Mutations in a minibinder designed against a universal stress protein

The target was a universal stress protein from Kiritimatiellales, possibly a single domain of the full protein.

Target sequence: MKIITTIDFSTTAESILKNTAIYAKAFDAEVFLVHAEPESFNDDETERDLTPEAIRLKKNARALEKAGVNVTAHFLKGPACATIMEEALEIKADLIIIGAHGHGSHCKAPVGSTSGCVLLRSRIPVLVIPAEH

The site centred on a hydrophobic strand of the target, V126 to I129, flanked by P125 and P130. Beside it lay L95 and a helix carrying N19, I22, Y23, A26 and F27.

Starting sequence of the 67-residue binder: LKIKFYIGPKVLLVSWQKDDEPGFHFKIPVDGKSIKLLKEIVEKFFEDKDKDEILKLVEKFEKKILK

The binder's third strand paired with the target strand through backbone hydrogen bonds, from binder H25 to target V128 and from binder K27 to target V126. Its first helix rested against the target helix. Each trial mutated the best design so far, termed the baseline. All structures and outcomes described here were computed, and none was measured in an experiment.

In trial 1, F24→S was predicted to weaken binding greatly. F24, on the binder's third strand, had lain against target N19, I129 and P130, and with serine there the binder could not be placed reliably. A small polar side chain probably could not replace the ring on this largely nonpolar patch.

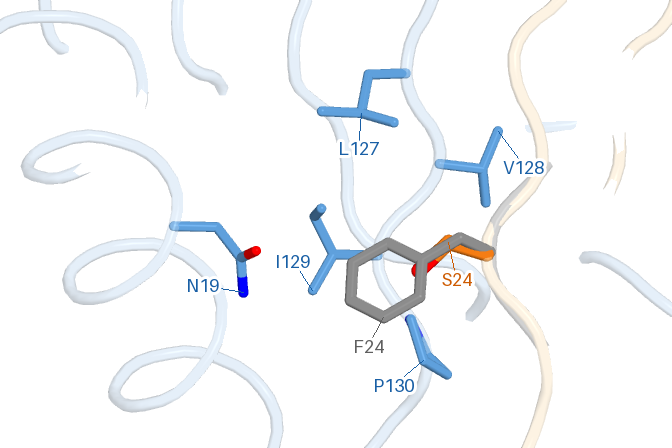
F24→S near target N19, I129 and P130, with the old side chain in gray, the new one in orange and target residues in blue. Here and below, any dashes link polar atoms that lie close in one sampled model; the text goes by what most predictions agree on, which may be fewer bonds.

In trial 2, the F24→Y + H25→F + F26→E variant's predicted affinity decreased sharply, and no dependable complex emerged. Binder F26 had contacted target L95, P125, V126 and L127, so glutamate would have brought a charge into hydrophobic surroundings. That plausible cost could not be separated from the changes at binder F24 and at H25, which had rested on target V128.

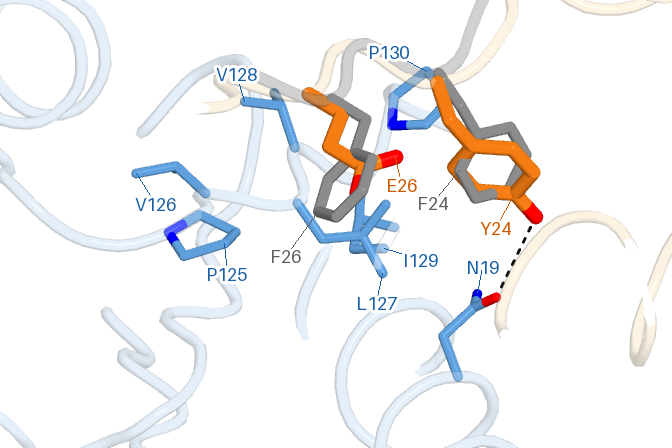
F24→Y and F26→E with target N19 and P125 to P130.

In trial 3, the F26→L variant was predicted to bind the target far better, and it became the baseline. Leucine kept the contact with target L127 but gave up those with L95, P125 and V126. The contacts alone did not explain the gain, although a smaller hydrophobic side chain may have fitted more easily beside the paired strands.

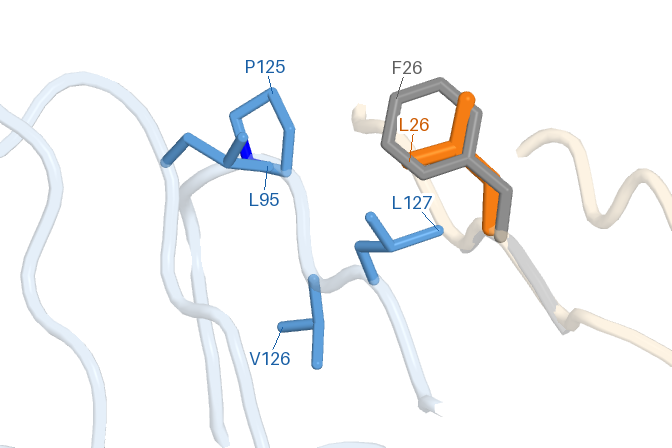
F26→L with target L95, P125, V126 and L127.

For trial 4, the model suggested that E40→V left affinity lower than before. Both side chains touched target F27 from the binder's first helix. However, binder K44 lost its hydrogen bond to the backbone of target A26, and binder K44 and F45 both lost contact with target F27. The cost may therefore have come through these neighbours.

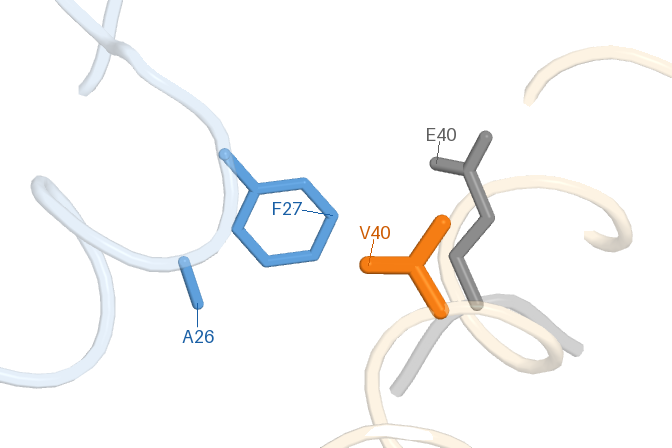
E40→V beside target A26 and F27.

In trial 5, with the F26→L design as the baseline, L37→R lowered predicted affinity substantially. L37, in the binder's first helix, had nestled among target M1, F27 and P125, whereas the arginine variant had no well-defined bound position. These nonpolar partners probably offered nothing to compensate for burying a charge.

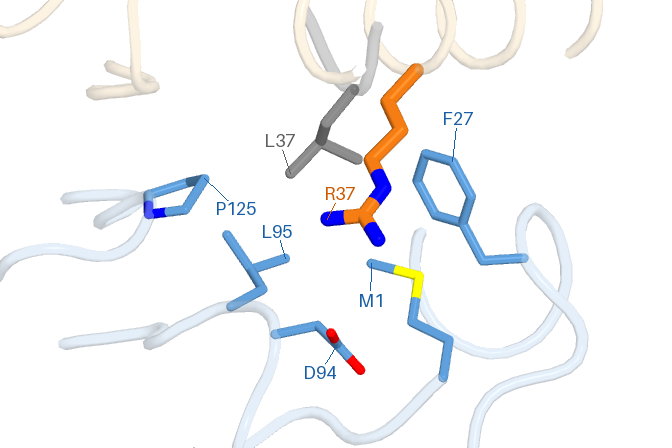
L37→R among target M1, F27, D94, L95 and P125.

Under L26→M, in trial 6, the binder's computed affinity moved downward. Methionine touched target L127 as leucine had, but binder S34 replaced binder I28 against target P125. The longer, more flexible side chain may have altered the seating of the strand, suggesting that shape mattered here as well as hydrophobicity.

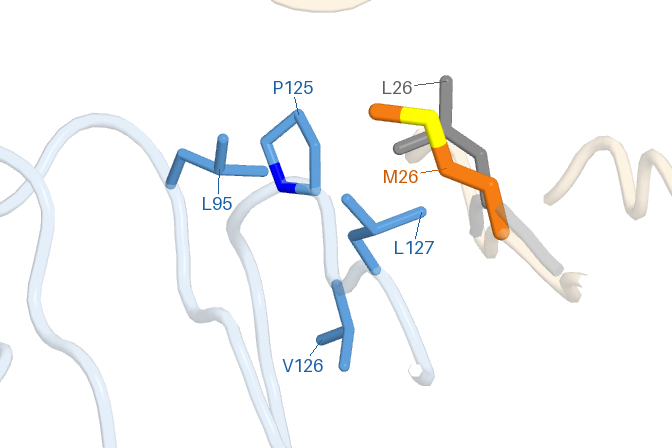
L26→M with target L95 and P125 to L127.

In trial 7, P29→R greatly weakened modelled binding. The proline, in the binder's third strand, had lain along target R123, I124 and P125. Arginine retained only the contact with R123, bringing two positive charges close together. Repulsion and the loss of proline's compact fit were both likely contributors.

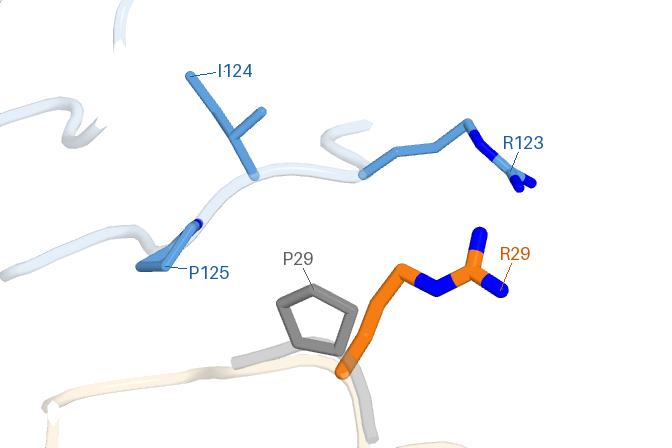
P29→R beside target R123, I124 and P125.

In trial 8, the W16→M + K27→R + K33→V variant's expected affinity fell steeply, and its placement on the target was uncertain. In the baseline, W16 on the binder's second strand had touched target L127, and K33 on its first helix had formed a salt bridge with target D94. Binder K27 had leaned on target L119 and hydrogen-bonded to the backbone of L119 and S122, a geometry that arginine might not reproduce. No single mutation could be held responsible.

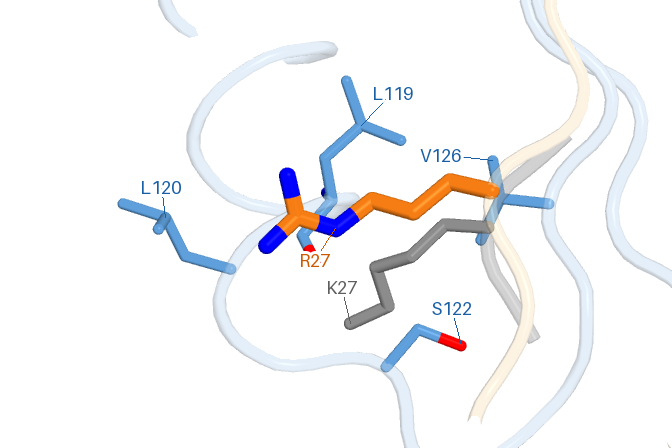
K27→R with target L119, L120, S122 and V126.

In trial 9, the F24→A variant was predicted to bind the target worse. Alanine only grazed target L127, V128 and P130, and a new contact between binder P22 and target E132 apparently did not make up for the missing ring. The penalty was milder than with serine on the earlier baseline, perhaps because alanine is nonpolar.

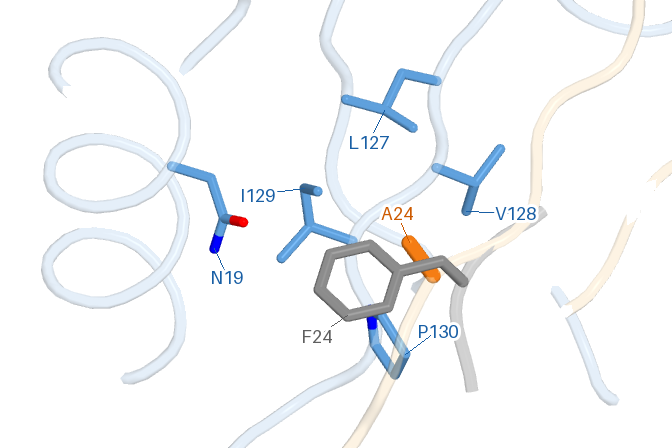
F24→A near target N19 and L127 to P130.

For trial 10, the model indicated that K44→E left affinity far lower than before. Glutamate still touched target A26 from the binder's first helix, but lost lysine's hydrogen bond to that residue's backbone and its contact with target F27. A carboxylate cannot donate a hydrogen bond to a carbonyl oxygen, and its negative charge and shorter reach probably suited this spot poorly.

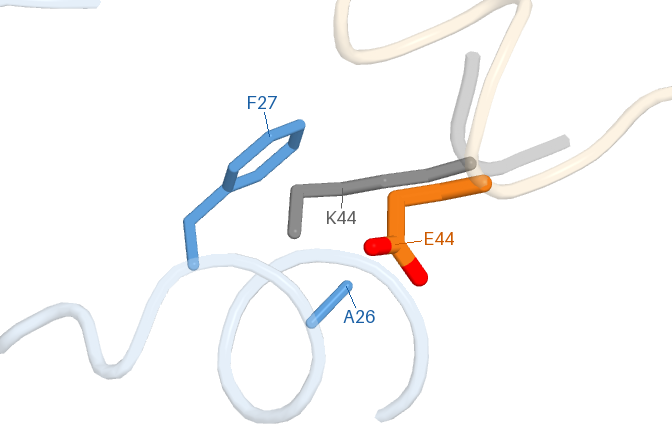
K44→E beside target A26 and F27.

In trial 11, relative to the same baseline, E40→Y lowered computed affinity by a wide margin. Tyrosine kept the contact with target F27, reached target A26 and hydrogen-bonded to its backbone. Meanwhile binder K44 and F45 lost the same interactions as under E40→V. Both replacements thus seemed to unsettle the neighbouring side chains, and tyrosine's added contacts brought no net benefit.

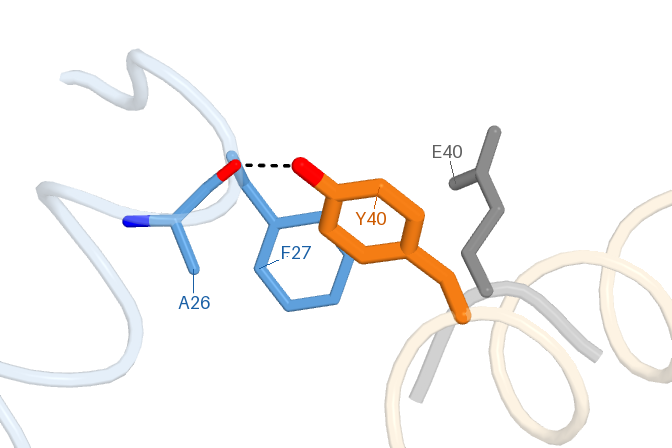
E40→Y beside target A26 and F27.

Under F24→V + E40→D + K44→Q, in trial 12, predicted affinity dropped a long way. Valine touched target L127 instead of N19, I129 and P130. Aspartate and glutamine preserved the packing against the target helix, though without the hydrogen bond to A26. Binder H25 also stopped packing against target V128, and binder K27 lost its bond to target S122. The strand appeared less well seated, but the individual effects were unresolved.

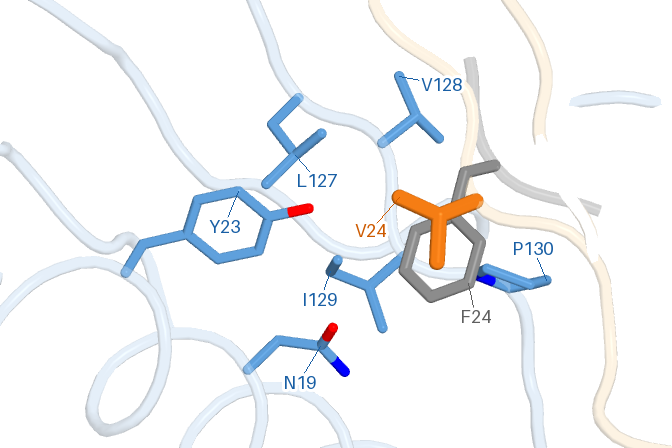
F24→V near target N19, Y23 and L127 to P130.

In trial 13, K33→P had essentially no effect on predicted binding, and the baseline was retained. Proline removed the salt bridge to target D94 and made no lasting contact of its own. The salt bridge therefore seemed dispensable, which pointed toward the mutations at binder W16 or K27 as the likelier source of the loss in trial 8.

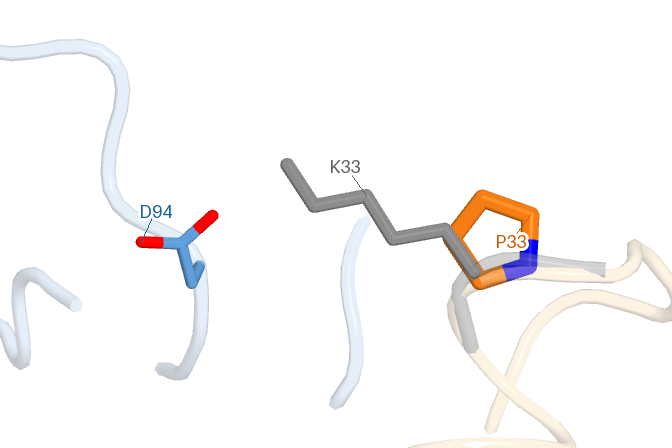
K33→P with target D94.

In trial 14, the S34→N variant's modelled affinity decreased. Serine, in the binder's first helix, had only brushed target P125. Asparagine settled against that proline, while binder I28 lost contact with it. A similar exchange had accompanied L26→M, suggesting that P125 was better covered by the isoleucine than by a polar side chain.

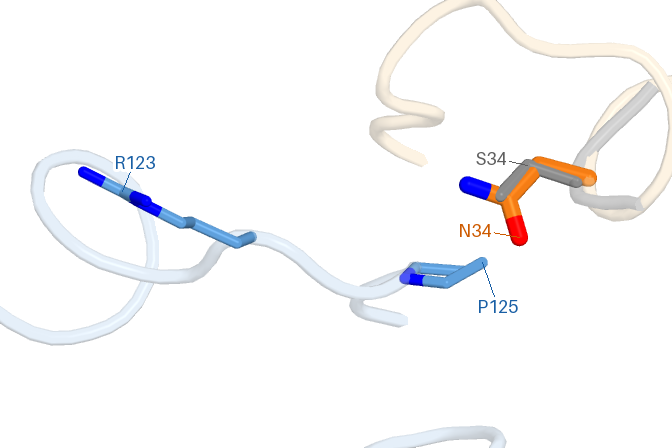
S34→N near target R123 and P125.

In trial 15, the F45→V variant was expected to bind the target better, and this mutation joined F26→L in the baseline. From the binder's first helix, phenylalanine had spread across target I22, Y23, A26 and F27, whereas valine touched only Y23. Reduced bulk may have let the helices meet more comfortably, although the contacts did not establish this. Binder K44 also lost its hydrogen bond to target A26, so that bond alone was unlikely to explain the earlier results at positions 40 and 44.

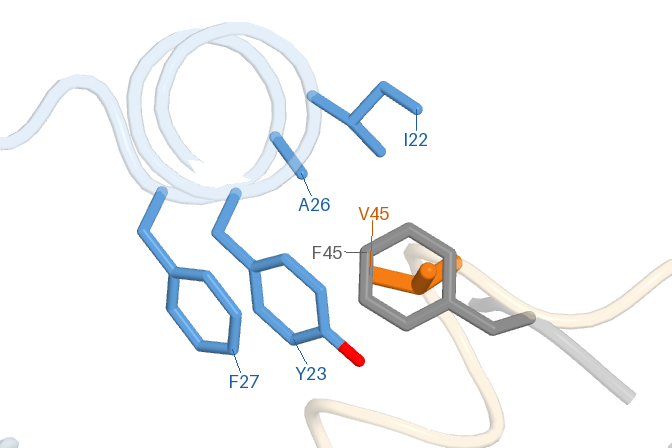
F45→V with target I22, Y23, A26 and F27.

For trial 16, the model suggested that F24→E left affinity below that of the new baseline. Glutamate hydrogen-bonded to target Y23 and still touched I129, but lost N19 and P130, and binder H25 no longer packed against target V128. The new polar interaction apparently did not repay the loss of the ring's broad nonpolar surface.

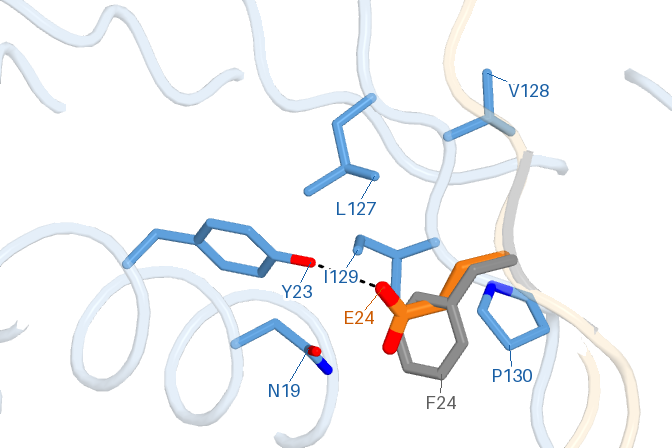
F24→E near target N19, Y23 and L127 to P130.

In trial 17, Q17→S kept predicted affinity at about the baseline level and was not carried forward. Neither side chain at this position on the binder's second strand made persistent contact with the target, consistent with a neutral change.

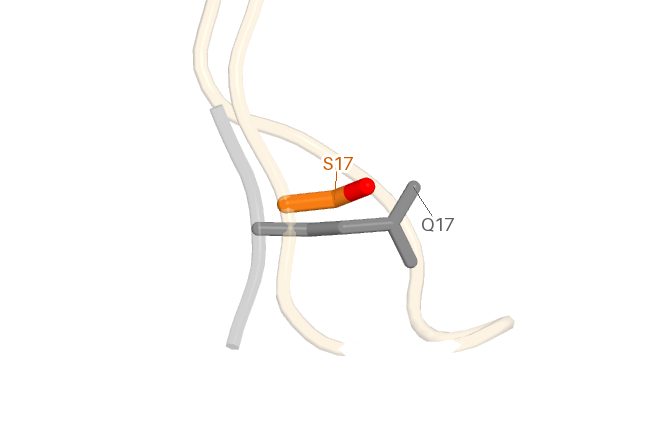
Q17→S, with no target residue near enough to be drawn.

Under G23→A + L37→F + F61→V, in trial 18, computed affinity moved upward, and all three mutations were kept. Binder F37 retained leucine's contacts with target M1, F27 and P125 and also reached L95. Binder A23, in a loop, skimmed target P130 as glycine had, and position 61 in the second helix had no stable target contact before or after. Elsewhere, binder P22 gained a contact with target H133, and binder P29 lost target I124. Better filling of the hydrophobic pocket by F37 was a plausible explanation, but no variant isolated it.

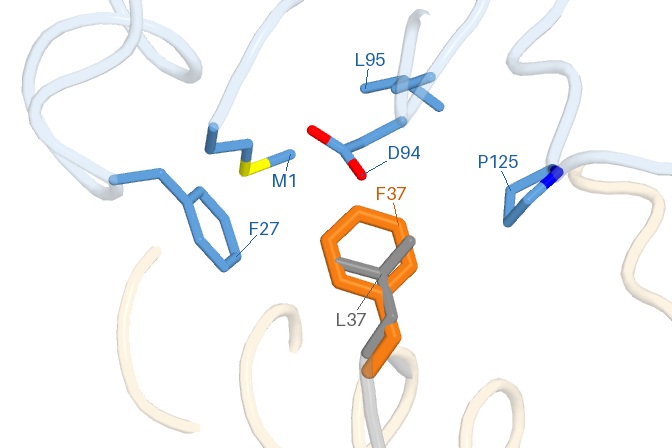
L37→F among target M1, F27, D94, L95 and P125.

The best design overall carried G23→A + F26→L + L37→F + F45→V + F61→V. It was predicted to bind far better than the starting design, with a confidently modelled interface.

Final sequence: LKIKFYIGPKVLLVSWQKDDEPAFHLKIPVDGKSIKFLKEIVEKVFEDKDKDEILKLVEKVEKKILK

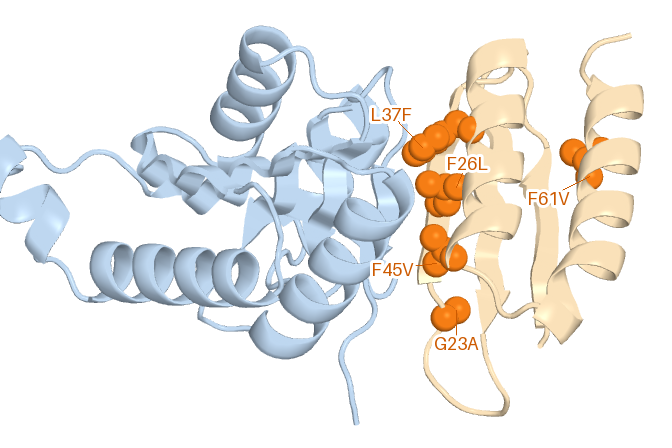
The whole final complex, with the target in pale blue, the binder in pale orange and side chains that differ from the start as orange spheres.

Taken together, the predictions favored a binder that paired a strand with target V126 to V128, through the backbone of binder H25 and K27, and covered the adjoining nonpolar surface with side chains of suitable size. On that strand they favored phenylalanine at position 24 against target I129 and P130, leucine at 26 against target L127, and I28 and P29 against target P125. Binder W16 and K27 also contacted the target, although they were changed only in combination. On the binder's first helix, the preferred arrangement was a large hydrophobic residue at 37, E40, I41 and K44 around target F27, and valine rather than phenylalanine at 45.

The predictions disfavored small or polar residues at binder position 24, phenylalanine or methionine at 26, arginine at 29 or 37, asparagine at 34, valine or tyrosine at 40, and charge reversal at 44. Positions 17 and 33 tolerated the substitutions tried. An added contact or hydrogen bond was a poor guide by itself, since smaller hydrophobic side chains at 26 and 45 touched less of the target yet improved predicted binding.